# Fitting an antibody to a charged, partly helical surface

A surface that mixes charges with aromatic rings poses a chemical problem: a binder must cover the nonpolar patches while giving each polar group it buries a substitute for water. The site on this target, an RNA-binding protein from Gammaproteobacteria, was such a surface, with glutamates and lysines lying among tyrosines, a tryptophan and a proline.

Target sequence: MVILLSDLPDKVEKKELKELVEQYHPVRQVAPCAEYQGKCVEWRVELGDADREVANYVTDKLNGYYWKGCHLNAYCPVFQSSSAA

Starting antibody Fv: VH: QVQLQQSGPRLVRPSQTLSLTCAISGDSITSSRARWSWIRQSPSRGLEWLGRTYYVSEWDNDYAVSVKSRITVNPDTSRNQFTLQLNSVTPEDTALYYCARSGFPYSPGDPGALDYWGQGTLVTVSS VL: QSALTQPASVSGSPGQSITISCTGTSSDVGYYGFVNWYQQHPDKAPKVLLYEATERASGVSSRFSGSKSGNTASLTISGLQAEDQADYHCSSPASGSNRVFGGGTKLTVL

The two are predicted to dock like this:
Amino acid sequence: MVILLSDLPDKVEKKELKELVEQYHPVRQVAPCAEYQGKCVEWRVELGDADREVANYVTDKLNGYYWKGCHLNAYCPVFQSSSAA
Amino acid sequence: QVQLQQSGPRLVRPSQTLSLTCAISGDSITSSRARWSWIRQSPSRGLEWLGRTYYVSEWDNDYAVSVKSRITVNPDTSRNQFTLQLNSVTPEDTALYYCARSGFPYSPGDPGALDYWGQGTLVTVSS
Amino acid sequence: QSALTQPASVSGSPGQSITISCTGTSSDVGYYGFVNWYQQHPDKAPKVLLYEATERASGVSSRFSGSKSGNTASLTISGLQAEDQADYHCSSPASGSNRVFGGGTKLTVL
């Protein structure tokens, strides 16, 4: 399952996002997925061995979380590939 | 239940490498829901986290800044264990060493903290 | 020198409440908001009490509670009992994928 993070600080590193999300669940991959004026504004985080219930738990913990001066936006897209076991 | 059993020498000479082993039962070193850490404790500095190893899609390591240049934490999947190597030790590395598990828990009440600890190994660094 | 500041010792009588503070910086306690608390009896490994600053680990009495404000986290033990006499440690993730501990607090039950 994949979650999306936005409303992030202007300069954020992949490893910082990985560490933040890994407080709640294993992370398989972190990648930028949207840019605006050459700056990443949305990040894709693929969770390891997660179904939608787990992804919703993680987004519930992260959405609105005050981090590095910003209130994060976190959600699990309705349409995405089902994860393999 | 998860148990961590430590082994290794209790006396190491200055400039040598400190090596300790932590054997895991009740869980797998390759569990994507766990990270495997070494911590030490001394009267002067208290508890110090040293580093960890873990596997999700690949092996990853994180090390404390204070020891980053001297430390290696390695998994051994065939024996279901992990090791600490700390190079170029000095008497300041004398401490009680612990291995511990931290989890990537699923659903409420799950600690992201060090939830299982080994029994501890007192290592003295002295001539 | 520990990265997080705790009082070296605290004391209380049975039935009282006590609070142990854990003060860090914007690079650890103030950065991630994730504080763990451990109880350590003599000659034993630490045992996790609280995670995420306020959440009790499985099997931990509701007499243990936690809070966090800014760069400071607090552990409160209510209804103090003799078996609560132990060392208490706080821990936090820190920037650079690091983890830091407080210096520890010795609780004496009078």
């Amino acid at each position: 399952m994949v979650i999306l993070l936005s409303d992030l600080p202007d300069k954020v590193e992949k490893k910082e996002l990985k560490e933040l999300v890994e407080q709640y669940h294993p992370v398989r991959q972190v990648a930028p997925c949207a840019e605006y004026q050459g700056k990443c504004v949305e990040w894709r985080v693929e969770l390891g061995d997660a179904d939608r219930e787990v992804a919703n738990y993680v987004t519930d913990k992260l959405n609105g979380y005050y981090w590095k001066g910003c209130h994060l936006n976190a959600y699990c897209p309705v349409f995405q590939s089902s994860s393999a076991a | 239940q998860v148990q961590l059993q430590q082994s290794g020498p209790r006396l190491v000479r200055p400039s040598q490498t400190l090596s300790l082993t932590c054997a895991i039962s009740g869980d797998s070193i390759t569990s994507s829901r766990a990270r495997w850490s070494w911590i030490r404790q001394s009267p002067s500095r208290g508890l110090e986290w040293l580093g960890r190893t873990y596997y999700v899609s690949e092996w990853d390591n994180d090390y404390a800044v204070s020891v980053k240049s001297r430390i290696t934490v390695n998994p051994d999947t065939s024996r279901n264990q992990f090791t600490l190597q700390l190079n170029s030790v000095t008497p300041e590395d004398t401490a009680l060493y612990y291995c511990a598990r931290s989890g990537f828990p699923y659903s409420p009440g799950d600690p992201g903290a060090l939830d299982y600890w080994g029994q501890g190994t007192l290592v003295t660094v002295s001539s | 020198q520990s990265a997080l500041t705790q009082p070296a010792s605290v004391s209380g009588s049975p039935g009282q409440s006590i609070t142990i503070s854990c003060t860090g910086t914007s690079s650890d306690v103030g950065y991630y908001g994730f504080v763990n608390w451990y109880q350590q009896h003599p000659d034993k490994a630490p045992k996790v009490l609280l995670y995420e600053a306020t959440e009790r680990a499985s099997g931990v009495s509701s007499r243990f509670s936690g809070s966090k404000s800014g760069n400071t986290a607090s552990l409160t033990i209510s209804g103090l009992q003799a078996e609560d006499q132990a060392d208490y440690h706080c821990s936090s993730p820190a920037s650079g994928s690091n983890r830091v501990f407080g210096g520890g607090t010795k609780l004496t039950v009078l």

Binder residues are marked heavy or light and numbered sequentially along each chain, without an antibody numbering scheme. Each round applied one or two swaps to the running best. All structures were computed, and every outcome came from comparing predicted interfaces rather than from measurement.

## Round 1: Light Y32H

Light Tyr32, in CDR-L1, lay against target Glu19 and made a backbone hydrogen bond to target Tyr65. The swap considered here, Y32H, greatly worsened predicted binding. The variant could not be placed reliably on the target, so its contacts were unknown. Histidine may have been too polar for this spot.

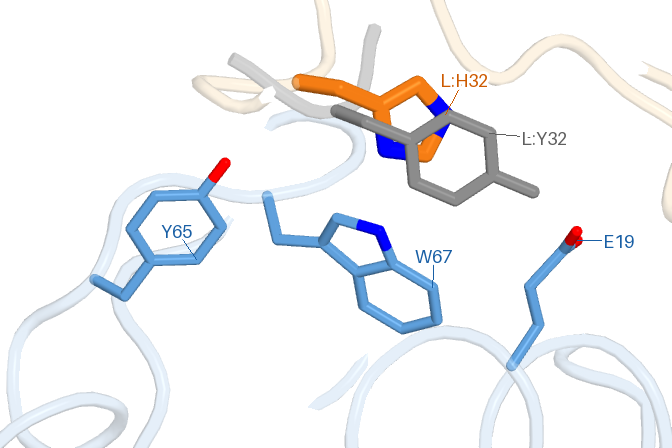
Light Y32H, with the old side chain in gray, the new one in orange, and target Glu19, Tyr65 and Trp67 in blue. In every panel, a dashed line is a polar contact in that particular model; the discussion ignores those that don't recur across predictions.

## Round 2: Heavy R52Y

Heavy Arg52, in CDR-H2, had no consistent contact with the target. For the R52Y variant, predicted affinity was lower than for the running best. No dependable binding geometry emerged, and the contacts did not explain the loss, although a positive charge may have helped near the target's glutamates.

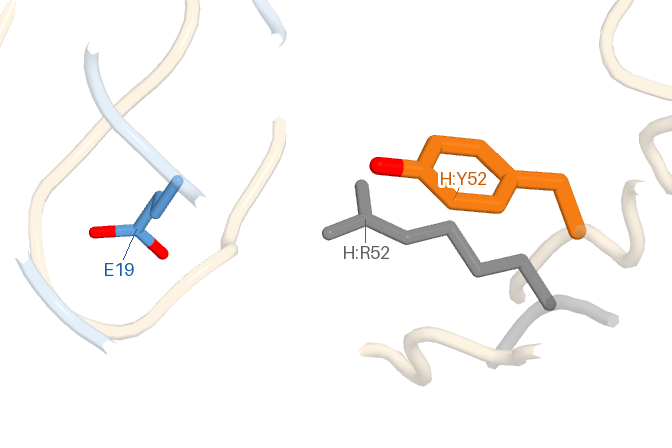
Heavy R52Y, shown with target Glu19.

## Round 3: Heavy R35N and heavy R52H

Heavy Arg35, in CDR-H1, grazed target Glu22 and Gln23, while heavy Arg52 had no regular partner. Applied to the running best, R35N and R52H strongly disfavored modelled binding and left the pose uncertain. Removing two positive charges beside an acidic helix was a plausible cause, but their shares could not be separated.

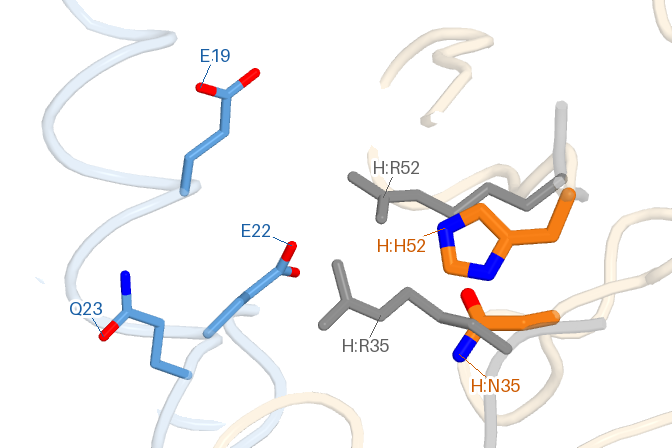
Heavy R35N and R52H, with target Glu19, Glu22 and Gln23.

## Round 4: Light Y32L

This swap put leucine in place of light Tyr32, which touched target Glu19 and Tyr65. As far as predicted binding went, Y32L was about neutral, and it was not kept.

The leucine nestled against target Glu19, Leu20 and Gln23. Elsewhere, heavy Pro111 met target Gln23, while light Glu52 lost its salt bridge to target Lys61. A nonpolar side chain could apparently stand in for tyrosine where histidine could not.

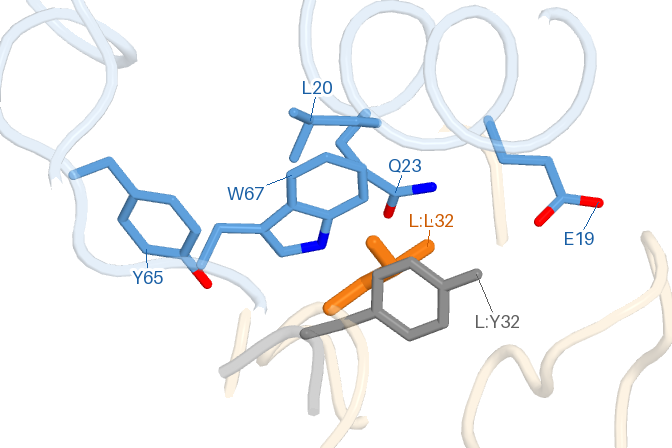
Light Y32L, with target Glu19, Leu20, Gln23, Tyr65 and Trp67.

## Round 5: Heavy R35L and light P93D

Heavy Arg35 lightly touched target Glu22 and Gln23, and light Pro93, in CDR-L3, just reached the same glutamine. The variant carrying R35L and P93D was predicted to engage the target far less strongly than the running best did. Its placement was unreliable. Both swaps made the binder more negative, which probably suited the acidic helix poorly, and losing proline may also have loosened the loop.

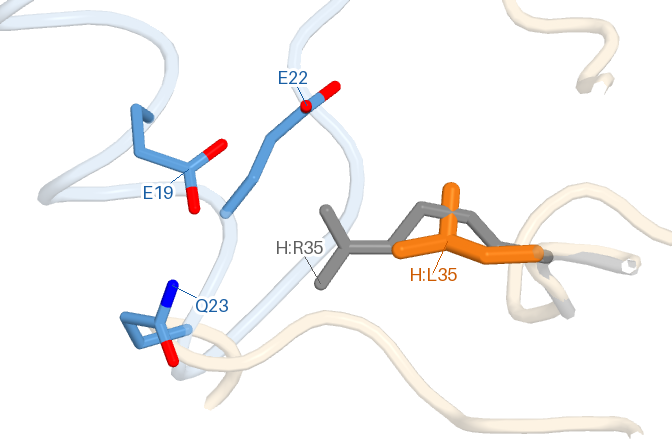
Heavy R35L laid onto the earlier design's pose, with target Glu19, Glu22 and Gln23.

## Round 6: Light Y31F

Light Tyr31, in CDR-L1, hydrogen-bonded to target Glu16 and rested on target Lys68. Grafting Y31F onto the running best loosened its predicted grip. No trustworthy pose was available, but phenylalanine lacks only the hydroxyl of tyrosine, so the bond to target Glu16 was the likely loss.

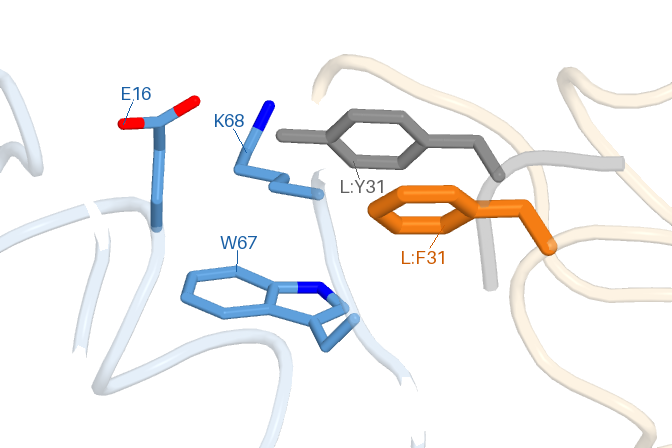
Light Y31F, with target Glu16, Trp67 and Lys68.

## Round 7: Heavy R35L and heavy R52S

Heavy Arg35 still skimmed target Glu22 and Gln23, and heavy Arg52 still lacked a lasting contact. Considered together, R35L and R52S sharply worsened computed binding, with no well-defined complex. As in round 3, the result suggested that these arginines supplied useful attraction even without close pairing.

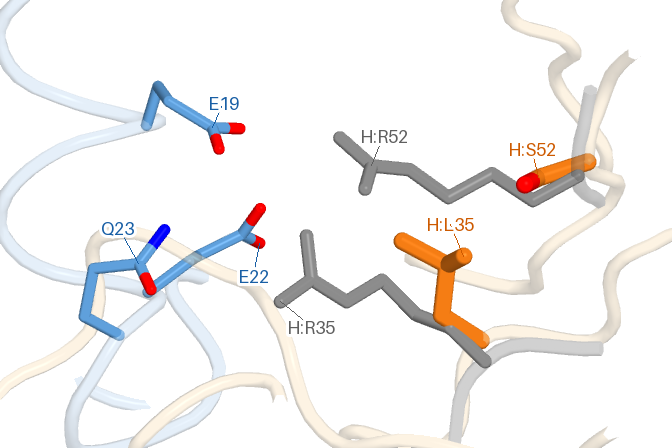
Heavy R35L and R52S laid onto the earlier design's pose, with target Glu19, Glu22 and Gln23.

## Round 8: Heavy F104L

Heavy Phe104, in CDR-H3, sat against target Glu22, His25 and Pro26, where a helix gave way to a loop. The predicted affinity of the F104L variant was far lower than that of the running best. Its contacts could not be assigned with confidence. Leucine preserved the nonpolar character, so the breadth and flatness of the ring probably mattered.

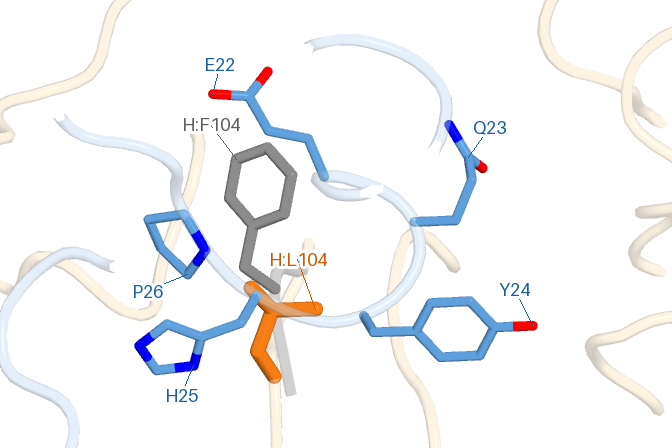
Heavy F104L, with target Glu22, Gln23, Tyr24, His25 and Pro26.

## Round 9: Heavy S102R

Heavy Ser102, in CDR-H3, made no persistent contact with the target. Applied to the running best, S102R strongly favored predicted binding, and the variant became the running best.

The arginine hydrogen-bonded to the backbone of target Glu22 and Gln23. Carbonyl oxygens at the end of a helix often lack partners, and a long, positive donor probably reached them where serine could not. Backbone hydrogen bonds also appeared between heavy Pro105 and target Tyr57 and between light Tyr31 and target Trp67, although heavy Val56 lost touch with target Pro26.

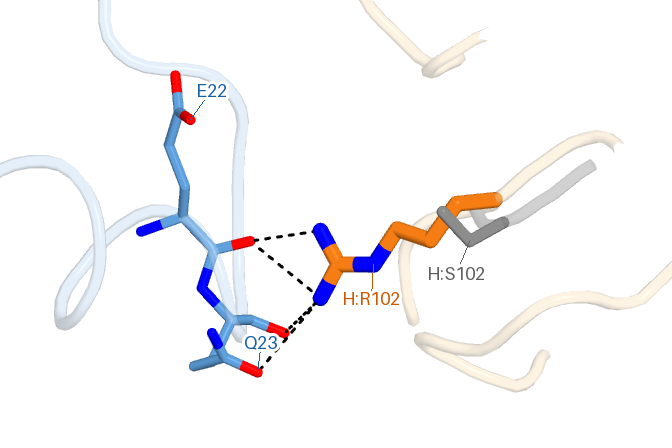
Heavy S102R, with target Glu22 and Gln23.

## Round 10: Heavy R35Y and light S97L

Heavy Arg35 now formed a salt bridge with target Glu22, while light Ser97, in CDR-L3, brushed target Lys15. For modelled binding, R35Y with S97L was beneficial, and both swaps were carried forward.

The tyrosine hydrogen-bonded to target Glu22 and packed against it and target Pro26. The leucine leaned on target Lys15. Added packing may have outweighed the costs: heavy Asp60 lost its salt bridge to target Lys18, and the like-charged heavy Arg52 came close to that lysine. Neither swap could be credited alone.

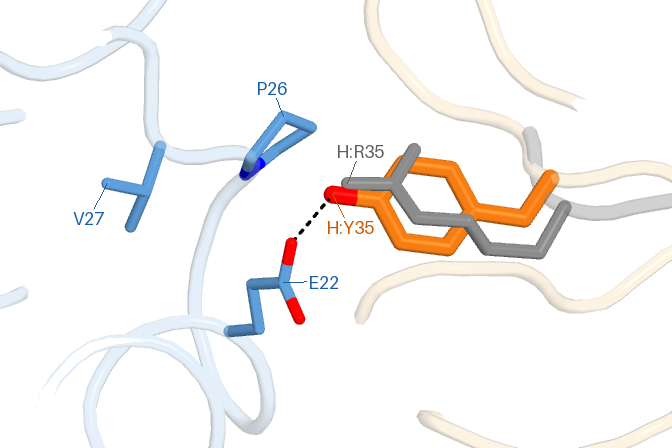
Heavy R35Y, with target Glu22, Pro26 and Val27.

## Round 11: Heavy R102S and light Y32L

Heavy Arg102 bonded to the backbone of target Glu22. Light Tyr32 covered target Glu19, Leu20 and Trp67 and kept its backbone bond to target Tyr65. With R102S and Y32L, the binder was expected to engage the target far less strongly than the running best did. No clear pose emerged. Rounds 4 and 9 pointed to the missing arginine as the likelier cause, though this pairing did not isolate it.

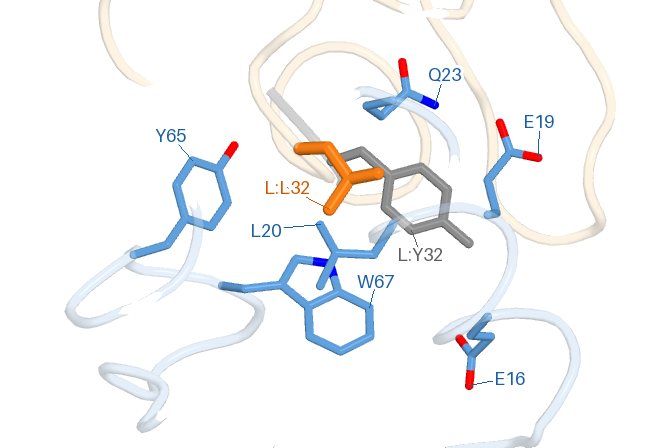
Light Y32L laid onto the earlier design's pose, with target Glu16, Glu19, Leu20, Gln23, Tyr65 and Trp67.

## Round 12: Light R99A

Light Arg99, in CDR-L3, formed a salt bridge with target Glu19. Grafting R99A onto the running best left its predicted grip essentially unchanged, and arginine stayed.

Alanine found no stable partner, but light Gly96 gained a backbone hydrogen bond to target Glu19, and heavy Arg102 bonded to target Gln23. Either such adjustments compensated, or the salt bridge had barely repaid the cost of taking its charges out of water.

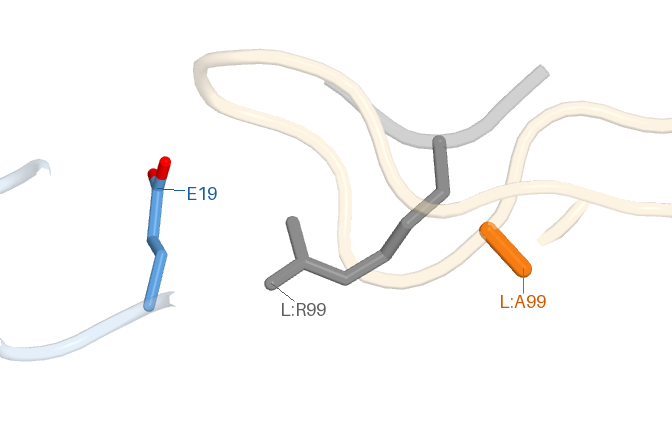
Light R99A, shown with target Glu19.

## Round 13: Light R99G

This swap removed the whole side chain of light Arg99, the partner of target Glu19. Considered against the running best, R99G tended to leave computed binding alone, and it was not adopted. Glycine made no regular contact, and light Leu97 left target Lys15, while heavy Phe104 gained packing on target Tyr24. The salt bridge again appeared dispensable.

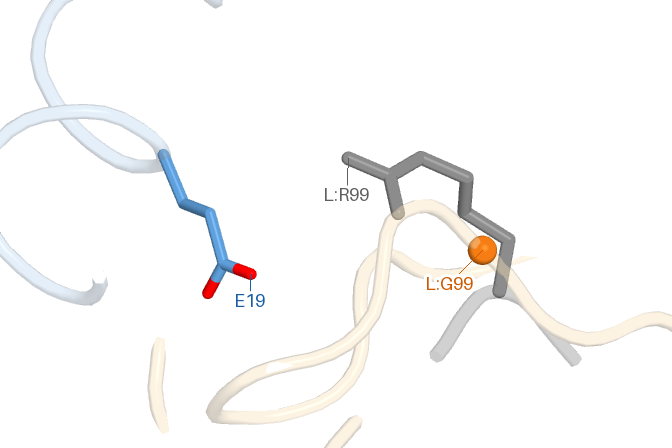
Light R99G, shown with target Glu19.

## Round 14: Heavy V56L and light Y32A

Heavy Val56, in CDR-H2, rested on target Arg28, and light Tyr32 contacted target Glu19, Leu20, Tyr65 and Trp67. With V56L and Y32A, predicted affinity was similar to that of the running best, which stayed in place.

The leucine reached target Pro26 and Gly48, the alanine packed against target Tyr65, and heavy Arg33 regained a bond to the backbone of target Asp49. A gain from one swap could have hidden a loss from the other.

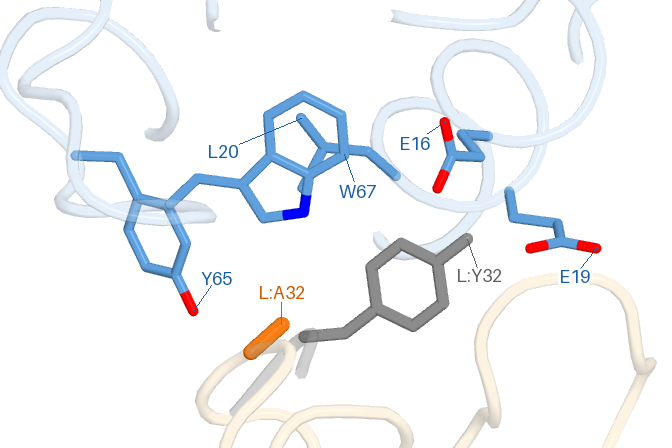
Light Y32A, with target Glu16, Glu19, Leu20, Tyr65 and Trp67.

## Round 15: Heavy Y35M

Heavy Tyr35 hydrogen-bonded to target Glu22 and lay against it and target Pro26. Applied to the running best, Y35M favored predicted binding and was carried forward.

Methionine kept the packing without the hydrogen bond. Heavy Tyr54 now bonded to target Glu22 and packed on it and target Pro26, and heavy Arg52 no longer crowded the like charge of target Lys18. The slimmer, flexible side chain probably let its neighbors settle more comfortably.

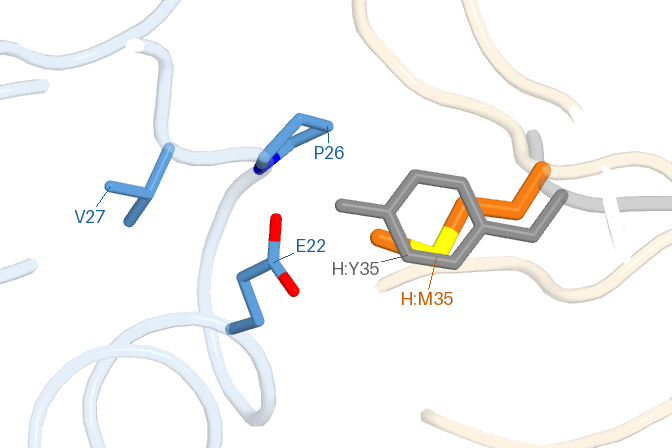
Heavy Y35M, with target Glu22, Pro26 and Val27.

## Round 16: Heavy Y106K and light R99L

Heavy Tyr106, in CDR-H3, hydrogen-bonded to target His25 and packed against it and target Tyr57. Light Arg99 paired with target Glu19. In the prediction, the variant with Y106K and R99L engaged the target far less strongly than the running best did.

The lysine only grazed target Tyr57, the leucine held no contact, and heavy Arg52 lost a salt bridge to target Glu19. Because light Arg99 had been replaceable before, losing the aromatic ring was the likelier cause, although neither swap was tested alone.

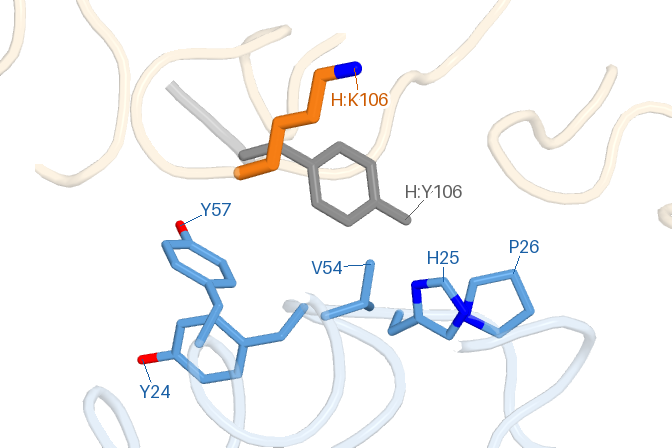
Heavy Y106K, with target Tyr24, His25, Pro26, Val54 and Tyr57.

## Round 17: Heavy F104N

Heavy Phe104 now spanned target Gln23, Tyr24, His25 and Pro26. The F104N variant was predicted to hold the target far less tightly than the running best did. Asparagine made only glancing contact with target Tyr24, His25 and Pro26, and heavy Arg102 lost its bond to target Gln23. Together with round 8, this suggested that neither a smaller polar group nor an aliphatic one could replace the ring.

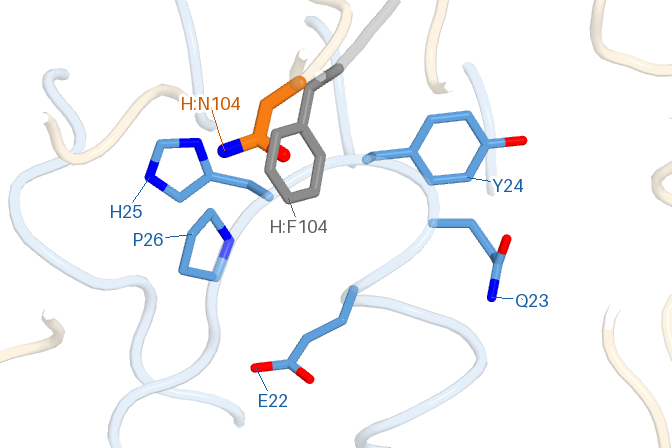
Heavy F104N, with target Glu22, Gln23, Tyr24, His25 and Pro26.

## The resulting design

The best design overall came from round 15 and differed from the start by heavy R35M, heavy S102R and light S97L. Its predicted binding was far better than that of the start, and its interface was modelled with confidence.

Final sequence: VH: QVQLQQSGPRLVRPSQTLSLTCAISGDSITSSRAMWSWIRQSPSRGLEWLGRTYYVSEWDNDYAVSVKSRITVNPDTSRNQFTLQLNSVTPEDTALYYCARRGFPYSPGDPGALDYWGQGTLVTVSS VL: QSALTQPASVSGSPGQSITISCTGTSSDVGYYGFVNWYQQHPDKAPKVLLYEATERASGVSSRFSGSKSGNTASLTISGLQAEDQADYHCSSPASGLNRVFGGGTKLTVL

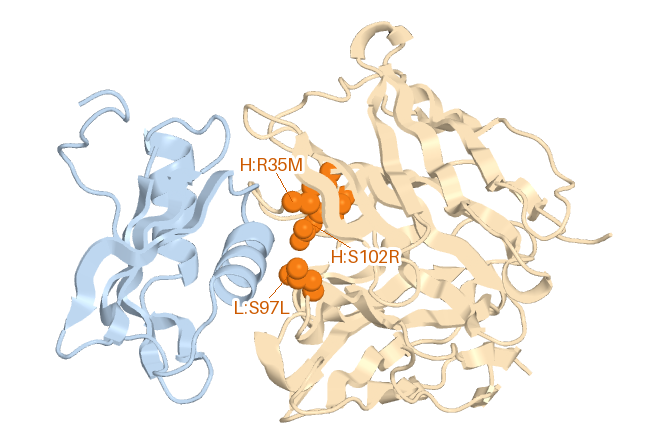
The whole final complex, with the target in pale blue, the binder in pale orange, and side chains that differ from the start as orange spheres.

## What this target wanted from a binder

The predictions favored a CDR-H3 fitted around the target helix's end and the adjoining loop. Heavy Arg102 supplied a long hydrogen-bond donor for target Gln23 and the backbone of target Glu22. Heavy Phe104 spread a ring across target Gln23 through Pro26, and heavy Tyr106, on less direct evidence, provided useful aromatic contact with target His25 and Tyr57.

Around this core, the predictions preferred flexible, nonpolar methionine to tyrosine at heavy position 35, with heavy Arg102 already present. They also favored heavy Arg52, which ultimately paired with target Glu19 and Glu22, and the hydroxyl of light Tyr31 near target Glu16. Light Leu97 covered target Lys15, though its contribution was never isolated. Light position 32 accepted leucine in the starting design, and light position 99 tolerated alanine or glycine.

The changes to avoid, according to the predictions, were removing the CDR-H3 rings, placing histidine at light position 32, and stripping positive charge from heavy positions 52 and 102, which faced the acidic helix.